A nanobody against 4a-hydroxytetrahydrobiopterin dehydratase

The target is 4a-hydroxytetrahydrobiopterin dehydratase from Pseudomonadota: MADLPPEGWQLQQKPLMLTRRFNFPGYAQTRKFLDDLAVLSERDGCYPDLNFGKTHVSVTIAAAGAELSAAESDFAAAANQLAGKIE

The starting nanobody, numbered sequentially along its chain, is: QVQLQESGGGLVQAGGSLRLSCATSTHISSFNFMAWFRQAPGKEREFVAVLNVEEDVGDYANSVKNRFTISRDNAKNTVYLQMNSLKPEDTAVYYCAAGNNLLLLTRRGKADNWGQGTQVTVSS

Folding the sequences together gives this model.
Amino acid sequence: MADLPPEGWQLQQKPLMLTRRFNFPGYAQTRKFLDDLAVLSERDGCYPDLNFGKTHVSVTIAAAGAELSAAESDFAAAANQLAGKIE
Amino acid sequence: QVQLQESGGGLVQAGGSLRLSCATSTHISSFNFMAWFRQAPGKEREFVAVLNVEEDVGDYANSVKNRFTISRDNAKNTVYLQMNSLKPEDTAVYYCAAGNNLLLLTRRGKADNWGQGTQVTVSS
Repeated sequence: MADLPPEGWQLQQKPLMLTRRFNFPGYAQTRKFLDDLAVLSERDGCYPDLNFGKTHVSVTIAAAGAELSAAESDFAAAANQLAGKIE
Repeated sequence: QVQLQESGGGLVQAGGSLRLSCATSTHISSFNFMAWFRQAPGKEREFVAVLNVEEDVGDYANSVKNRFTISRDNAKNTVYLQMNSLKPEDTAVYYCAAGNNLLLLTRRGKADNWGQGTQVTVSS
């Protein structure tokens, strides 16, 4: 049985990665999310590809190995929690 | 080989303004991000501002927010840093940088390309 990706994330094969776009009401919320992601990245040593605008952040977590690791899935889930706390 | 060249530095009085330019040898769209860093004597190089090239949106270090603005002119392959309300603590060599991973660039200072730097001196 394959594990499901964290809620809201797309699992892409070839290359293997998790992707999600997060949307926010304005730039203040978008910047707060970027700051929170920076803290998470420093804590976990994981630096996903990020693309950001005034009201969105797109996050791409590429698998380092042949399968997604627990750490990679945990990062995606933690990003969901950070986004959920932003108003 | 991509080359970044800064210009526009100089001596300015506190409260004044200065605009830095960073000319690139290729289209700006060749990079995901363009950024400015600065290094004061005896200090480590620090992040100042980043531009998302595709979205044309900037983000800033807290110390310069609301005083500095990053922008670009695609036709001239040039990125700018408009610096207003300058303070003596803004005195530094300012570097232009380019990279493709936002947090590696802004939080770890890991860029694919660096300019040579331009000196900004703010007198009290």

All structures and effects on binding described here come from computed models of the complex, not from measurements.

The first step is Phe33Ile in the binder's CDR1, where the phenylalanine rests against Phe52 on a strand of the target. Predicted affinity decreases. The isoleucine makes no lasting contact with the target, and a new salt bridge from binder Arg107 to target Glu42 does not compensate. The shorter side chain probably cannot reach the ring that phenylalanine touches.

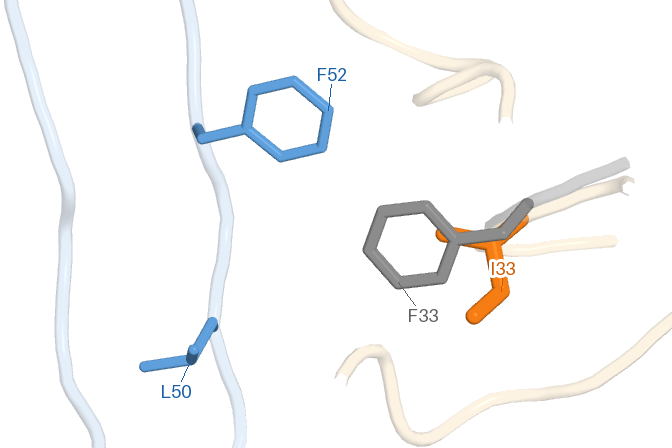
Phe33Ile near target Leu50 and Phe52, with the old side chain in gray, the new one in orange and target residues in blue. The close-ups each come from a single predicted structure, whose polar contacts are dashed; the text follows the consensus of the predictions, so the two can differ.

Leu102Ile alters a CDR3 residue that lies against target Leu50 and Phe52. The result is a large predicted loss. Isoleucine touches the same residues, but binder Asp59 loses its hydrogen bond to target Tyr27, and binder Arg107 its salt bridge to target Asp35. Moving the branch closer to the backbone may shift how the binder sits, so equal hydrophobicity does not ensure an equal fit.

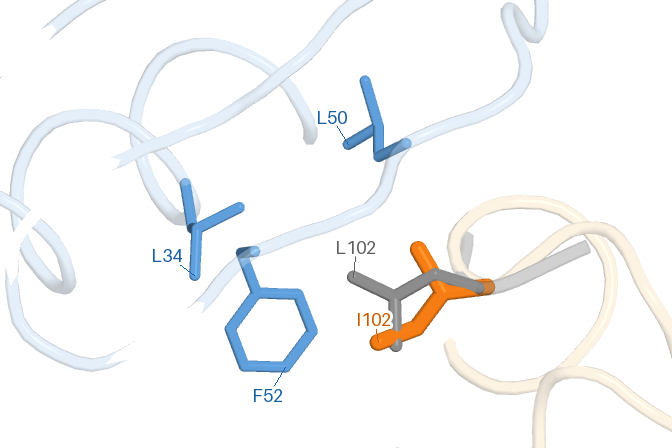
Leu102Ile with target Leu34, Leu50 and Phe52.

The next step combines Val57Ala in CDR2 with Leu104Arg in CDR3. The valine covers target Phe52, Gly53 and Lys54, while the leucine leans on target Tyr47. The pair badly underperforms in silico, and the modelled binder has no reliable placement. One mutation trims nonpolar surface and the other adds a charge, but their effects cannot be separated.

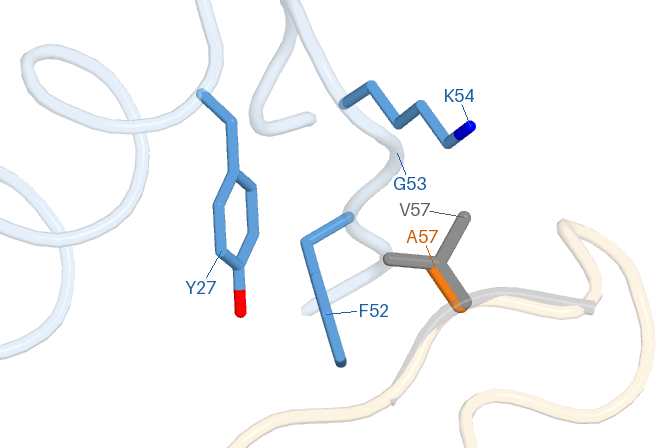
Val57Ala, overlaid on the parent's pose, with target Tyr27, Phe52, Gly53 and Lys54.

Asn52Leu replaces a CDR2 asparagine that hydrogen-bonds to target Asn51 and to the backbone of target Phe52, against which it also packs. Predicted affinity falls sharply, and no dependable pose emerges. Leucine is similar in size but cannot form side-chain hydrogen bonds, so it would probably leave polar groups on the target's strand without a partner.

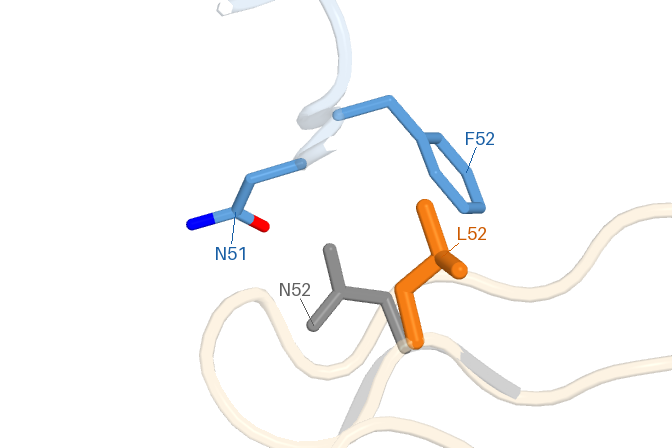
Asn52Leu, overlaid on the parent's pose, with target Asn51 and Phe52.

Arg108Gly removes a CDR3 side chain that both lies against target Tyr47 and hydrogen-bonds to it. This is expected to hurt. Glycine has no persistent contact with the target, and its extra flexibility may also loosen the loop.

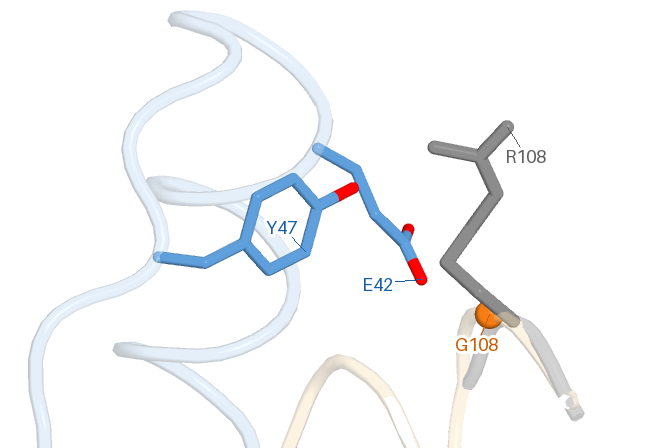
Arg108Gly with target Glu42 and Tyr47.

Gly58Leu adds a side chain in CDR2, where the glycine's backbone hydrogen-bonds to Tyr27 on a target helix. The predicted loss is large. Leucine only grazes the tyrosine, and the hydrogen bonds to it from binder positions 58 and 59 both disappear, although binder Asn101 gains one to target Asp49. This stretch may need the compactness or backbone freedom of glycine.

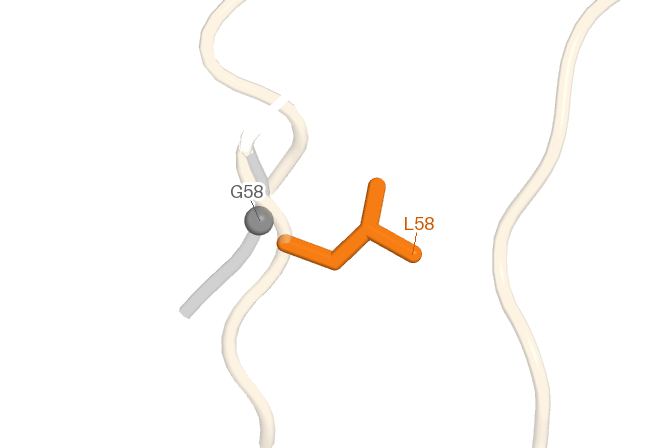
Gly58Leu, with no target residue near enough to be shown.

Asn52His returns to the binder asparagine that bonds to target Asn51 and the Phe52 backbone. The variant strongly underperforms in silico, and its position on the target is uncertain. Histidine can form hydrogen bonds, so polarity alone is apparently not enough. Its ring may be too bulky this close to the strand.

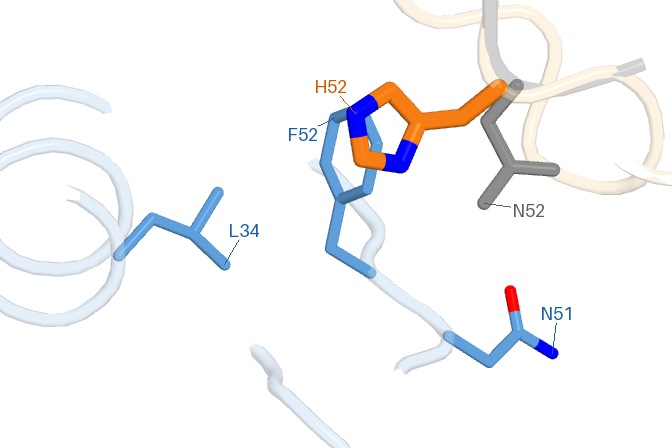
Asn52His, overlaid on the parent's pose, with target Leu34, Asn51 and Phe52.

In CDR3, Asn101Trp replaces a residue that hydrogen-bonds to the backbone of target Tyr47 and Pro48. Predicted affinity decreases greatly, with no trustworthy pose to inspect. A large indole is probably unable to fit where a small amide approaches the target's main chain.

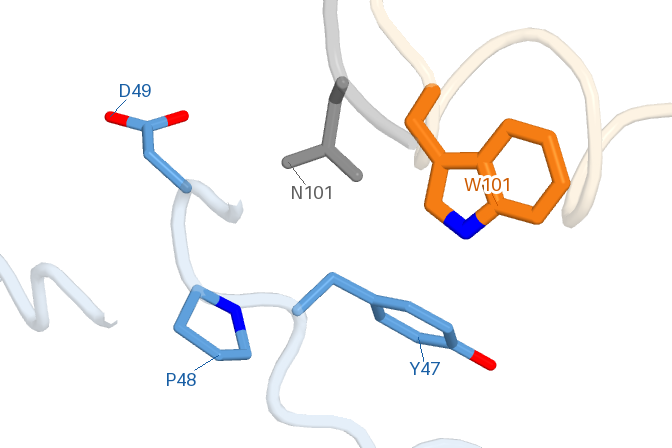
Asn101Trp, overlaid on the parent's pose, with target Tyr47, Pro48 and Asp49.

Arg108Asn puts a short, neutral amide in place of the binder arginine that packs and hydrogen-bonds with target Tyr47. This is a predicted loss. Asparagine keeps both kinds of contact, and binder Arg107 gains a salt bridge to target Glu42, so the contacts do not explain the result. Arginine's length or charge may matter, since glycine lacks both as well.

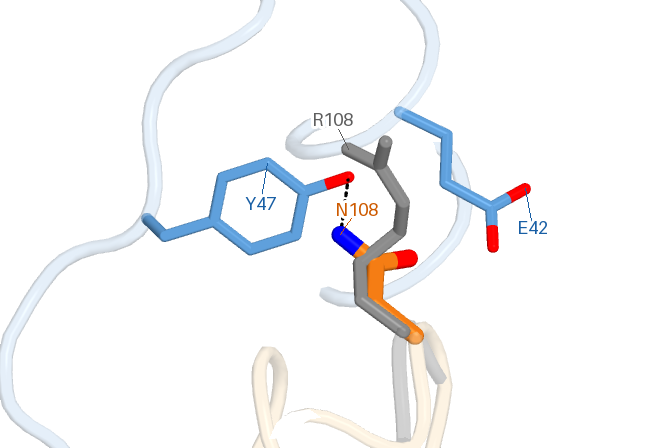
Arg108Asn with target Glu42 and Tyr47.

Asn32Lys changes a CDR1 residue that has no regular partner on the target. Predicted affinity increases. The lysine forms a salt bridge with target Asp49, probably because its long, positively charged side chain reaches an acid that asparagine leaves unused. Nothing at the interface has to be given up for it, and this variant becomes the parent sequence.

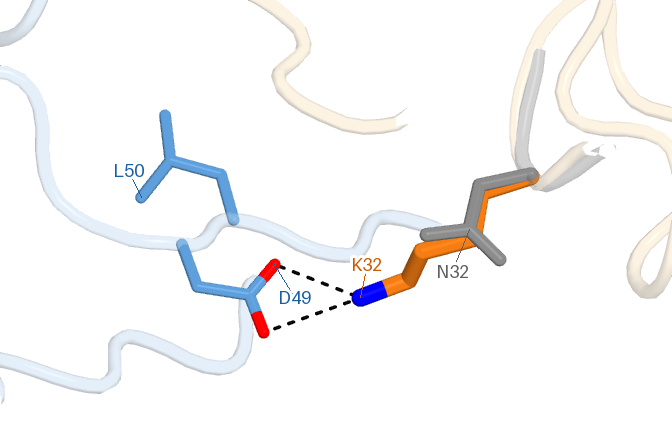
Asn32Lys with target Asp49 and Leu50.

Asn52Ser again replaces the binder asparagine bonded to target Asn51 and the Phe52 backbone. It outperforms the parent sequence in silico and is carried forward. Serine keeps the hydrogen bond to Asn51 and the packing on Phe52, though not the backbone bond in this model. Binder Lys32 now bonds to the backbone of target Leu50, binder Phe33 touches target Asn51, and binder Glu55 reaches target Phe52. Taken with leucine and histidine, this suggests that a small polar residue lets the surrounding loops settle closer to the strand.

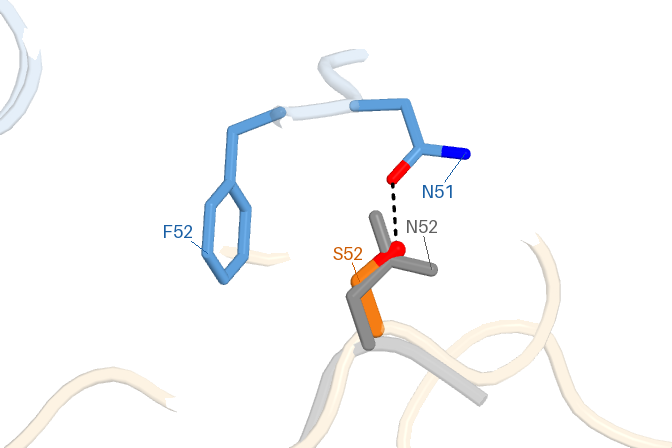
Asn52Ser with target Asn51 and Phe52.

Phe33Trp enlarges the binder ring that now contacts both target Asn51 and Phe52. It is expected to hurt considerably. Tryptophan keeps those partners, but its neighbors suffer: binder Lys32 loses its bond to the target Leu50 backbone, binder Ser52 its packing on target Phe52, and binder Leu103 its contact with target Leu37. The bigger ring may prop the interface open. With isoleucine apparently too short, phenylalanine seems well matched to the space.

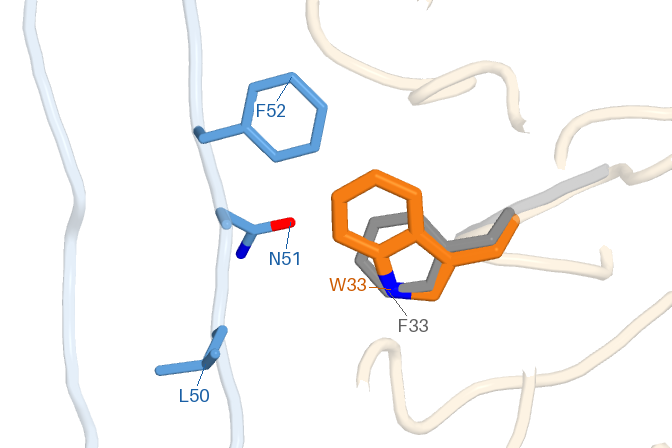
Phe33Trp with target Leu50, Asn51 and Phe52.

Leu104Val shortens the CDR3 residue that leans on target Tyr47. Predicted affinity is essentially unchanged, and the parent sequence keeps its leucine. Valine still touches the tyrosine, while the contacts from binder Lys32 to the target Leu50 backbone and from binder Leu103 to target Leu37 lapse. Either nonpolar side chain seems adequate here. Those same contacts vanish with Phe33Trp, so their loss alone probably does not explain that earlier result.

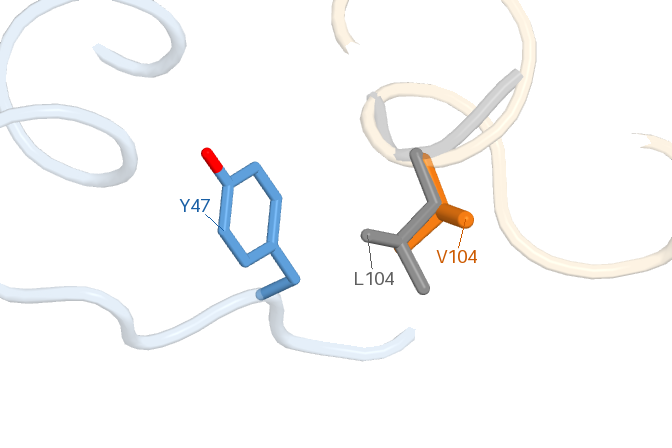
Leu104Val with target Tyr47.

Gly58Phe places a ring on the binder glycine whose backbone bonds to target Tyr27. A large predicted loss follows. The backbone bond survives, yet binder Glu55 no longer packs on target Gly53 and His56, and binder Phe33 leaves target Asn51. Preserving that bond is evidently insufficient. As with leucine, the added bulk probably disturbs the way CDR2 lies on the target.

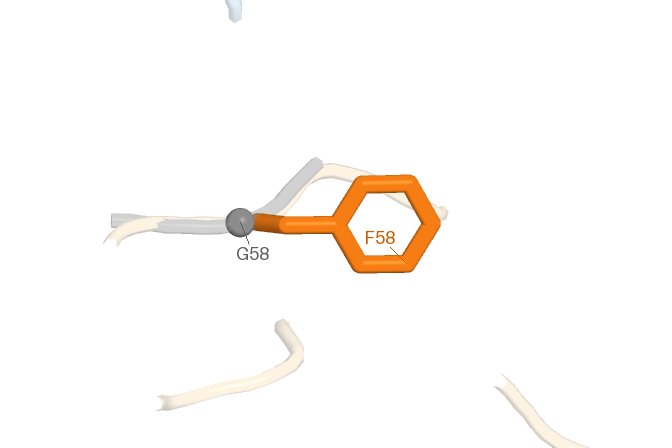
Gly58Phe, with no target residue near enough to be shown.

Leu102Arg introduces a charge at the binder position that rests on target Leu50 and Phe52. Predicted affinity drops steeply, and the model offers no convincing docking arrangement. Burying a guanidinium group against these nonpolar residues would likely be costly, at a site already sensitive to shape.

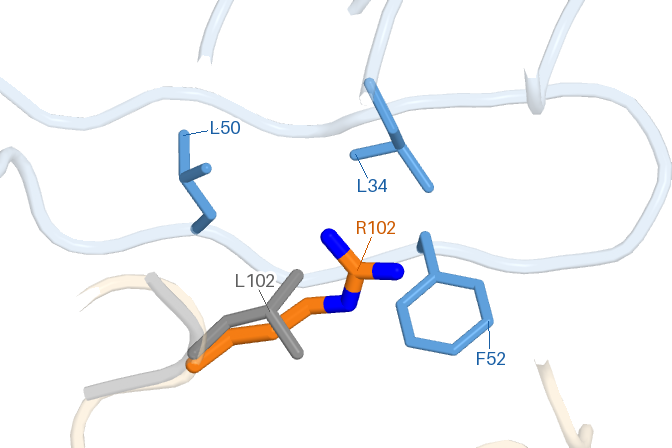
Leu102Arg, overlaid on the parent's pose, with target Leu34, Leu50 and Phe52.

Glu55Tyr in CDR2 and Arg107Val in CDR3 are made together. The glutamate touches target Phe52, Gly53 and His56 and hydrogen-bonds to the histidine, while the arginine pairs with target Asp35 and lies against target Ala38. The combination is a predicted gain and becomes the parent sequence. Tyrosine spreads over target Asn51, Phe52, Gly53 and His56, and valine fits against target Ala38, Glu42 and Tyr47. Binder Val57, Asp59 and Lys65 also gain packing on target Tyr27, Leu34 and Arg31, respectively.

Several polar links go, including those of the replaced side chains, the bond from binder Asp59 to target Tyr27, and the hold of binder Lys32 on target Asp49 and Leu50. Broader packing probably outweighs them, since exposed salt bridges compete with water and often contribute little. Neither mutation is tested alone, so the credit belongs to the pair.

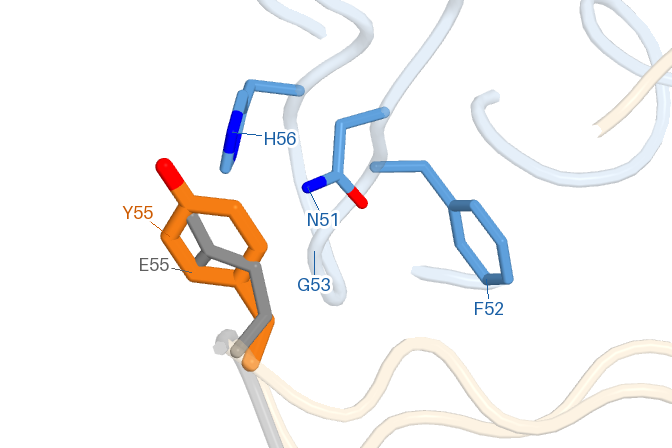
Glu55Tyr with target Asn51, Phe52, Gly53 and His56.

Another step joins Gly58Ile with Leu102Pro, replacing the binder glycine bonded to target Tyr27 and the binder leucine on target Leu50 and Phe52. The variant underperforms by a wide margin in silico. Isoleucine makes no stable target contact, proline touches only Leu50, and binder Ser52 loses its bond to target Asn51. New hydrogen bonds from binder Tyr55 to target His56 and from binder Asp59 to target Tyr27 do not make up the difference. Both positions have already proved sensitive, so either mutation could be responsible.

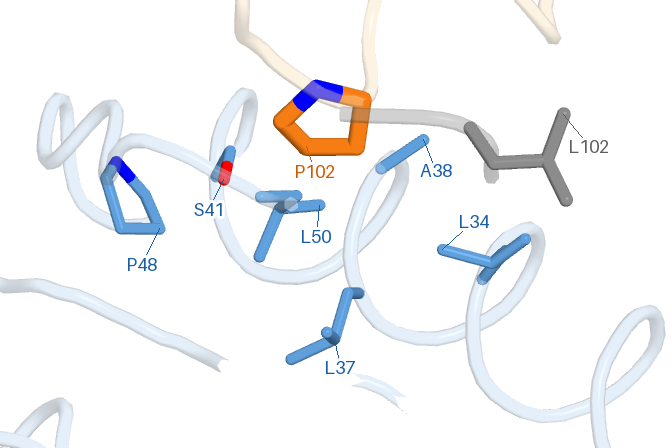
Leu102Pro, with the parent overlaid on the new pose, among target Leu34, Leu37, Ala38, Ser41, Pro48 and Leu50.

Asn101His changes the binder asparagine that, in the current parent sequence, hydrogen-bonds to the target Tyr47 backbone and to target Asp49. Predicted affinity decreases. Histidine keeps the backbone bond and packs on both residues, but no longer bonds to Asp49. Binder Leu103 also loses contact with target Ser41, and binder Val107 with target Tyr47. The ring may nudge CDR3 outward, which would agree with the greater predicted loss for the larger tryptophan.

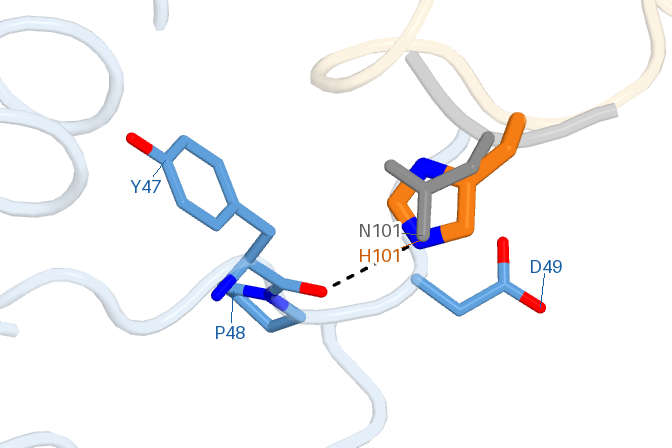
Asn101His with target Tyr47, Pro48 and Asp49.

The best design overall carries Asn32Lys, Asn52Ser, Glu55Tyr and Arg107Val. It far outperforms the starting nanobody in silico, and its interface is modelled with confidence. Its sequence is: QVQLQESGGGLVQAGGSLRLSCATSTHISSFKFMAWFRQAPGKEREFVAVLSVEYDVGDYANSVKNRFTISRDNAKNTVYLQMNSLKPEDTAVYYCAAGNNLLLLTVRGKADNWGQGTQVTVSS

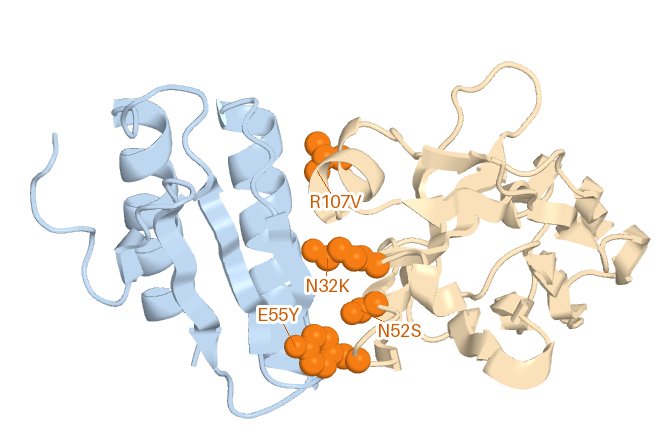
The final complex, with the target in pale blue, the binder in pale orange and side chains that differ from the start as orange spheres.

The predictions favor a binder that closely surrounds target Phe52 and the strand it sits on, using phenylalanine at binder position 33, leucine at 102 and valine at 57. Target Asn51 is best met by a small hydrogen-bonding residue at binder position 52, preferably serine, with Glu54 as a further partner. Glycine at binder position 58 offers its backbone to target Tyr27.

Around target Tyr47 and the neighboring helix, the models favor asparagine at binder position 101 for hydrogen bonds, leucine or valine at 104 and arginine at 108, with the untested Leu103 spanning target Ala38 to Leu50. Tyrosine at binder position 55 and valine at 107 are favored as a pair. Lysine at 32 is expected to help when introduced, although its salt bridge is absent from the final model.

The predictions argue against bulk at binder positions 52, 58 and 101, against charge or altered branching at 102, against a smaller or larger residue at 33, and against shortening 108. On this target they favor side chains that fit snugly without displacing their neighbors, even at the price of some salt bridges.